The binder covered a patch of glutaredoxin where several loops met short stretches of helix. Aromatic side chains offered nonpolar surface there, among lysines, arginines and aspartates that could form charged pairs.

Target sequence: MATSDRIRALVTDNEIVVFMKGVPAAPQCGFSAGVVKVLDAIGRPYVGVNVLDDPFLREGIKEYSDWPTLPQVYVRGEFIGGCDIVRDMYAAGELQALLAGQSA

Starting minibinder, 94 residues: QFYNSPEGIVYEAFLKILKKRLGYSGVEEFYGMTPMQIAEDLIDLVRTKLHMGKITKEEAKEVLKEIIKELKKFDSEEAKKYIKEAEELLKELQ

Co-folded model of the target and the binder:
Amino acid sequence: MATSDRIRALVTDNEIVVFMKGVPAAPQCGFSAGVVKVLDAIGRPYVGVNVLDDPFLREGIKEYSDWPTLPQVYVRGEFIGGCDIVRDMYAAGELQALLAGQSA
Amino acid sequence: QFYNSPEGIVYEAFLKILKKRLGYSGVEEFYGMTPMQIAEDLIDLVRTKLHMGKITKEEAKEVLKEIIKELKKFDSEEAKKYIKEAEELLKELQ
Repeated sequence: MATSDRIRALVTDNEIVVFMKGVPAAPQCGFSAGVVKVLDAIGRPYVGVNVLDDPFLREGIKEYSDWPTLPQVYVRGEFIGGCDIVRDMYAAGELQALLAGQSA
Repeated sequence: QFYNSPEGIVYEAFLKILKKRLGYSGVEEFYGMTPMQIAEDLIDLVRTKLHMGKITKEEAKEVLKEIIKELKKFDSEEAKKYIKEAEELLKELQ
């Protein structure tokens, strides 16, 4: 399975996915810790994917999103940003609104 | 008489860079991280800000040089790795 197919499956099969350095219980960088803090405050289930265990995934996610760094947050299959963007969306209430989005 | 380690000195310098030079407001997210973890994060933040057009090449060069200066206080292979990464990014900004 190509790395991009693996990434696509993860982000389409789960409502919220964060590709991060470390795991949610033990983030290994400050930016990954910052995203975990936001997601935990929201309280919805999410999948944390540790890229430190898989160099192909670590590099592949950067190509997939055209974003050069970790963490990377996906909601309903769409890349929404890294730590700064996600924190800004949360502070503005935009992330909460995105996740509370219901059927039309 | 003051027994400051390079770790403590560089840790404070890196948090200052993060907050004052790169404008990151969440410095508490880095409490408990090692200087080497913070170094990697600082270099990555410079990359992100360049990608977003939120830092000039000249500002990025200045920040990268400060990171290298602090890393040179260590005599470790990990510090040499991040010095090399920062120097490579500096060359790309020429």

The binder's second helix supplied much of the interface, reaching target residues K21, F31 and W67, while the preceding loop lay against target G30, G34 and R87. All structures and outcomes described here came from computation, and none was measured in a laboratory. Each mutant was compared with the parent sequence, meaning the best design up to that point.

## Mutant 1: G26M

G26M ranked about level with the parent sequence. The binder's loop glycine had only grazed target R87. Methionine rested against that arginine, but neighboring binder S25 lost its hydrogen bond to it. The two changes may have offset each other, and glycine was retained.

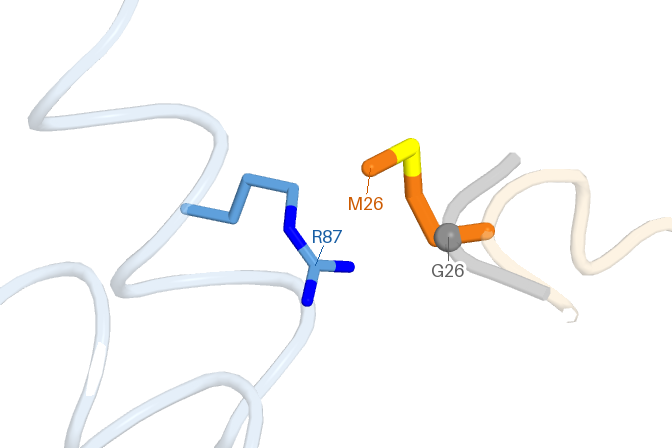
G26M beside target R87, with the old residue in gray, the new side chain in orange and the target in blue. The close-ups each come from a single predicted structure, whose polar contacts are dashed; the discussion ignores those that don't recur across predictions.

## Mutant 2: E40M

E40M scored below the parent sequence. On the binder's second helix, E40 had formed salt bridges with target K21 and R58, whereas methionine merely lay against K21. Binder M33 also lost contact with target Q28, and binder Q37 lost its hydrogen bond to the Q28 backbone. A neutral side chain probably could not replace an acid between two positive charges.

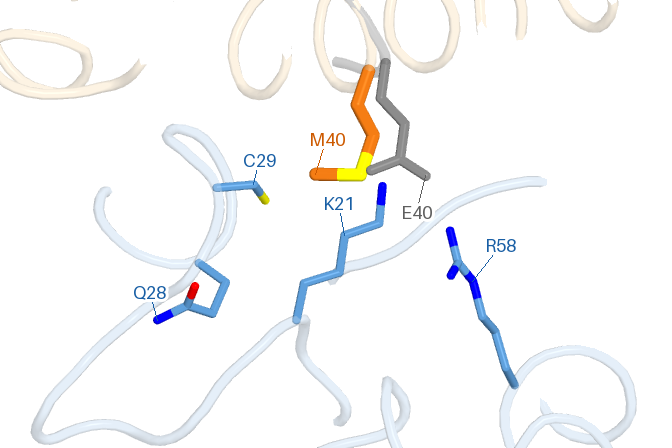
E40M with target K21, Q28, C29 and R58.

## Mutant 3: D41H

D41H was a far poorer predicted binder. The aspartate, also on the second helix, had paired with target K21, touched C29 and F31, and accepted a hydrogen bond from the G30 backbone. The mutant could not be placed reliably on the target, so its contacts were unknown. A largely neutral ring may have fitted badly where a small acid had sat.

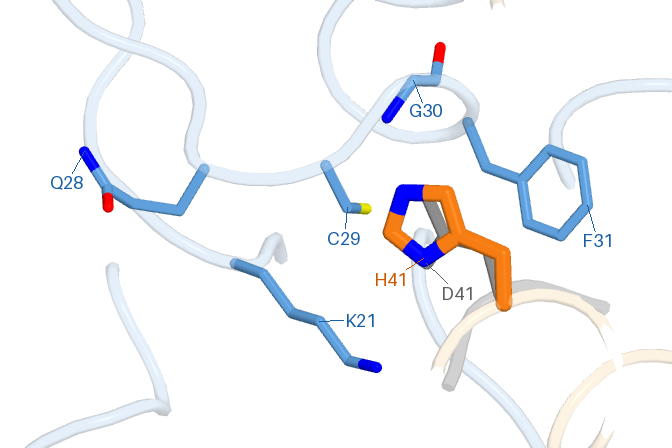
D41H among target K21, Q28, C29, G30 and F31.

## Mutant 4: D41E+L45H

D41E+L45H left the ranking essentially unchanged and was not adopted. Binder E41 still touched target C29 and F31 but lacked the bonds to K21 and G30. One helical turn along, H45 preserved leucine's contact with target F31 and added a hydrogen bond to D84.

Elsewhere, binder K49 gained a salt bridge with target D84, and binder E29 reached target A33. Binder Y24 lost its hydrogen bond to target R87, while target Q28 lost its contact with binder M33 and its backbone bond to binder Q37. Gains and losses apparently balanced, although neither mutation was tested alone.

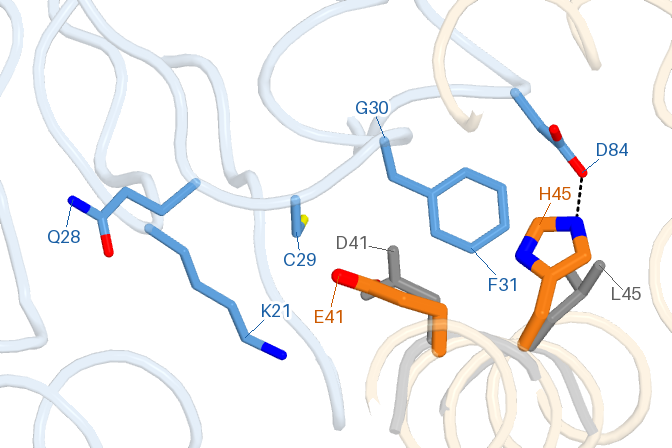
D41E+L45H with target K21, Q28, C29, G30, F31 and D84.

## Mutant 5: D41W+T48H

D41W+T48H was computed to be highly unfavorable. Besides removing the binder's aspartate, it replaced a second-helix threonine that had leaned on target W67 and hydrogen-bonded to T69. No dependable arrangement of the complex emerged. Either larger side chain could have crowded the interface, and this mutant could not separate their effects.

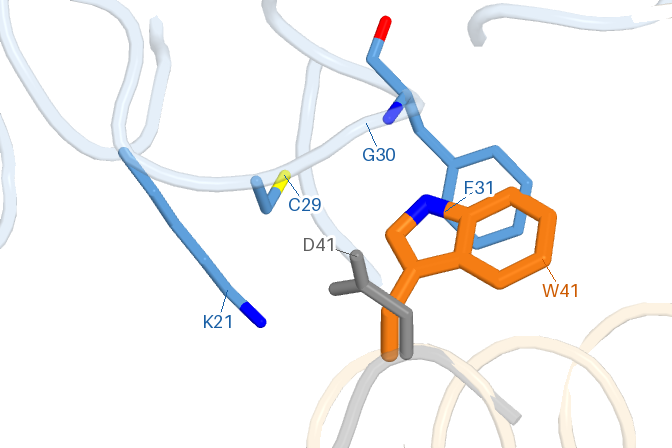
D41W near target K21, C29, G30 and F31, with the mutant laid onto the earlier design's pose.

## Mutant 6: R47K

With R47K, the design scored about the same as the parent sequence. Arginine and lysine at this second-helix position both made only glancing contact with target P68 and T69. The exchange conserved charge at a marginal site, which probably explained its lack of effect. Arginine stayed.

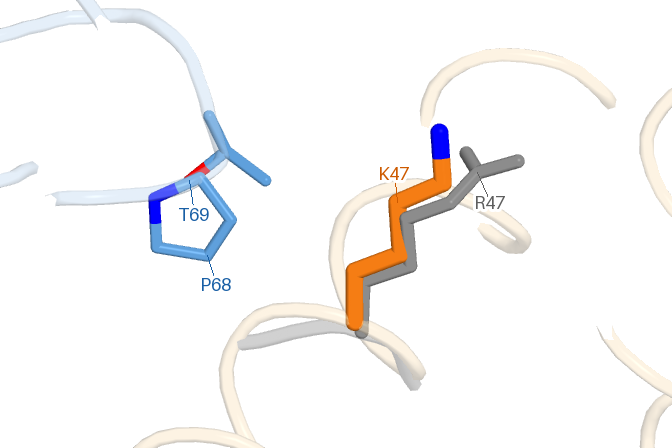
R47K near target P68 and T69.

## Mutant 7: E40I

E40I ranked lower than the parent sequence. Isoleucine hardly reached target K21, and the salt bridges to K21 and R58 disappeared. Binder Q37 also stopped hydrogen-bonding to target Q28. Together with E40M, this suggested that the missing charge mattered more than the shape of the nonpolar replacement.

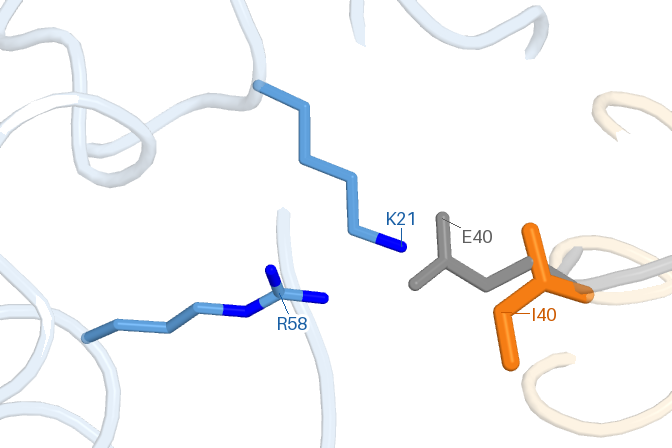
E40I with target K21 and R58.

## Mutant 8: V63I

V63I gave a poorer predicted binder. The position lay in the binder's third helix, where neither valine nor isoleucine made lasting contact with the target. The interface contacts did not explain the result.

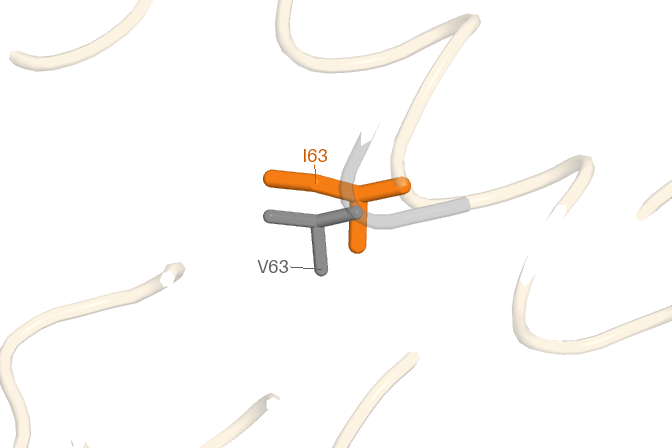
V63I, with no target residue close enough to be drawn.

## Mutant 9: D41W

D41W alone scored far below the parent sequence. Again the binder had no trustworthy placement, so this mutation was sufficient for a large loss without T48H. Tryptophan, like histidine, may have been too bulky for the space beside target C29, G30 and F31, and it also removed the negative charge near K21.

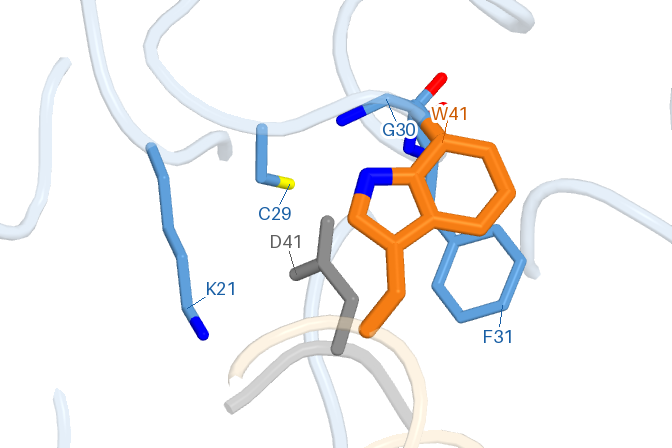
D41W with target K21, C29, G30 and F31.

## Mutant 10: Q37K+E40Y

The double mutant Q37K+E40Y ranked far lower. It replaced the second-helix residues that had hydrogen-bonded to target Q28 and paired with target K21 and R58. The resulting complex was too uncertain for new contacts to be assigned. Removing an acid and adding a base near a positive patch was a plausible cause, but each mutation's share remained unknown.

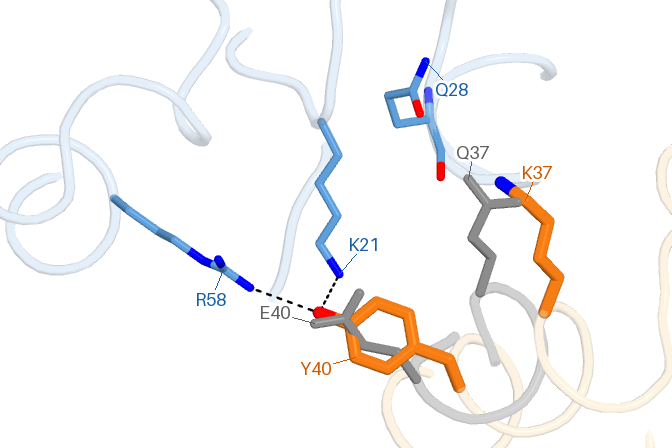
Q37K+E40Y with target K21, Q28 and R58.

## Mutant 11: Q37E+L45I

Q37E+L45I was computed to be unfavorable. Binder E37 made no persistent target contact, giving up glutamine's hydrogen bonds to target Q28. Binder I45 still touched target F31, but binder L18 no longer did, and binder M33 lost target Q28. Either mutation could have contributed, and the starting design remained the parent sequence.

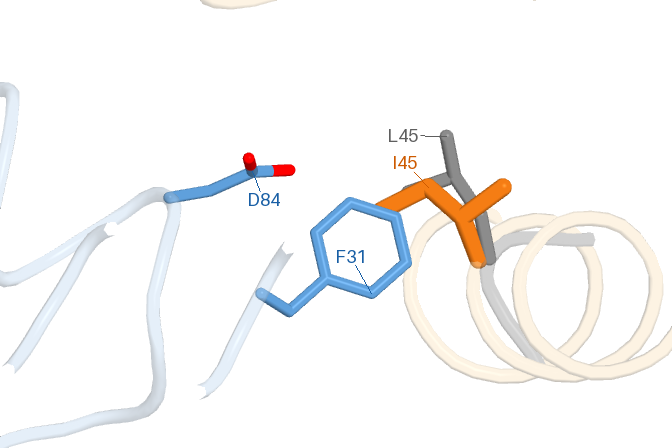
L45I with target F31 and D84.

## Mutant 12: L45E

L45E scored above the parent sequence and was carried forward. Glutamate maintained the contact with target F31, although it placed a negative charge near target D84. In the binder's loop, E29 gained contact with target A33, M33 traded target Q28 for G30, and S25 bonded to target R87 through the backbone instead of the side chain. Binder Q37 lost its bond to the target Q28 backbone.

Since like charges repel, the glutamate's own contacts did not explain the gain. The adjustments in the loop may have contributed.

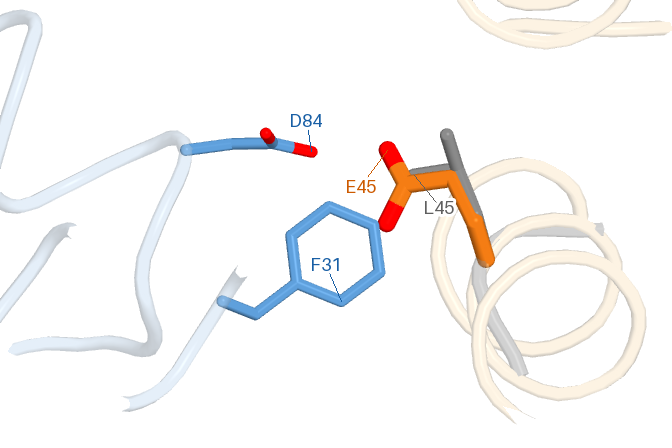
L45E with target F31 and D84.

## Mutant 13: E29K

E29K was a much poorer predicted binder than the new parent sequence. The loop glutamate had rested on target G30, A33 and G34. Lysine kept only the G34 contact and brought a positive charge close to target R87. Repulsion and reduced packing probably acted together.

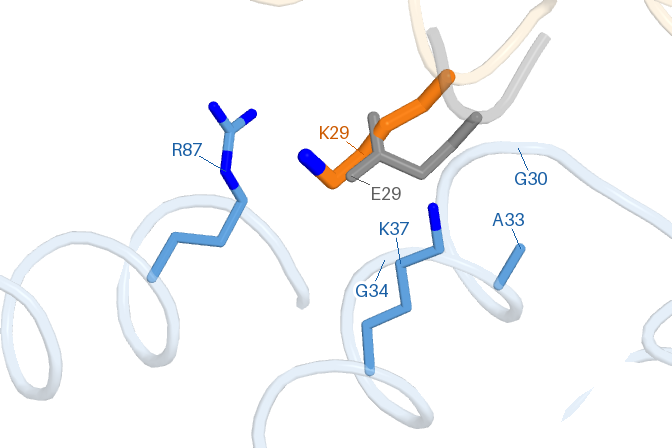
E29K with target G30, A33, G34, K37 and R87.

## Mutant 14: H51W

H51W ranked lower than the parent sequence. Late in the second helix, histidine had touched target W67 and P68 and hydrogen-bonded to the D66 backbone. Tryptophan lay against these same residues but formed no such bond. Its larger surface apparently did not compensate for the loss of a well-directed polar contact.

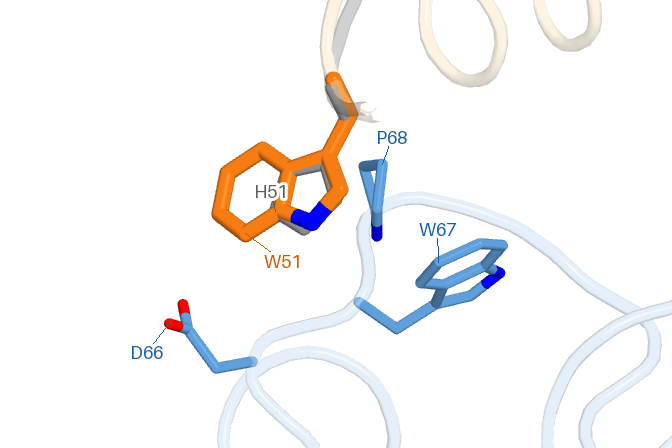
H51W with target D66, W67 and P68.

## Mutant 15: M52Y

The computed effect of M52Y was strongly unfavorable. This second-helix methionine had spanned target W67 and I85, whereas tyrosine reached only W67. Binder Y24 and S25 lost their hydrogen bonds to target R87, and binder M33 lost target G30. A rigid ring in place of a flexible chain may have disturbed the seating of the whole binder.

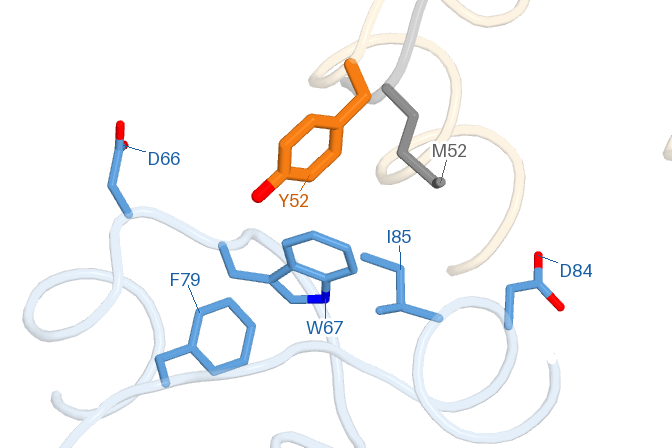
M52Y with target D66, W67, F79, D84 and I85.

## Mutant 16: A13E+M33F

A13E+M33F ranked higher and became the parent sequence. Position 13, in the binder's first helix, had no stable target contact before or after. In the loop, F33 retained methionine's contacts with target C29 and G30 and added Q28. Binder S25 returned to its original hydrogen bond with target R87, while binder E29 lost target G30 and A33. Broader packing by phenylalanine was a plausible explanation, but neither mutation was isolated.

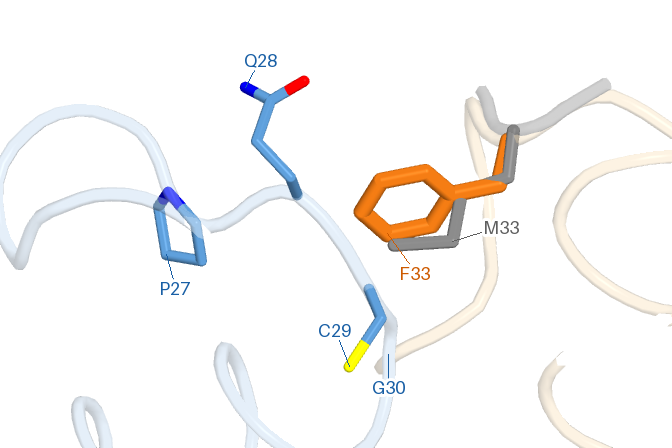
M33F with target P27, Q28, C29 and G30.

## The resulting design

The best design carried A13E+M33F+L45E. It ranked far higher than the starting design, and its interface was predicted with confidence.

Final sequence: QFYNSPEGIVYEEFLKILKKRLGYSGVEEFYGFTPMQIAEDLIDEVRTKLHMGKITKEEAKEVLKEIIKELKKFDSEEAKKYIKEAEELLKELQ

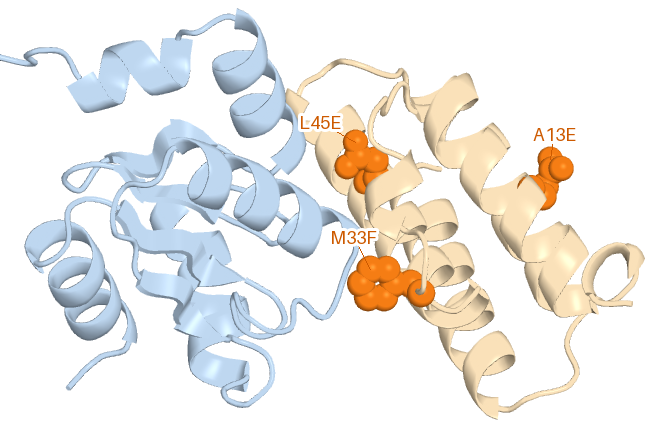
The final complex, with the target in pale blue, the binder in pale orange and the side chains that differ from the start as orange spheres.

The predictions favored acids facing the target's basic residues: binder E40 against target K21 and R58, and binder E29 near target R87. Nonpolar residues at binder position 40 and lysine at 29 were disfavored. Binder position 41 suited a small acid beside the target G30 backbone. Glutamate was tolerated there alongside L45H, but rings were strongly disfavored. Binder D44, E28 and K49 formed further salt bridges with target K21, K37 and D84, respectively, although these positions were never varied.

Around target F31, the favored design kept nonpolar contacts from binder L18, Y24 and F30, also untested, and preferred glutamate to leucine at 45. Binder F33, favored in combination with A13E, covered target Q28 through G30. Near target W67, the predictions supported keeping the binder's hydrogen-bonding T48 and H51 and its flexible M52, and avoiding larger aromatic side chains at 51 and 52.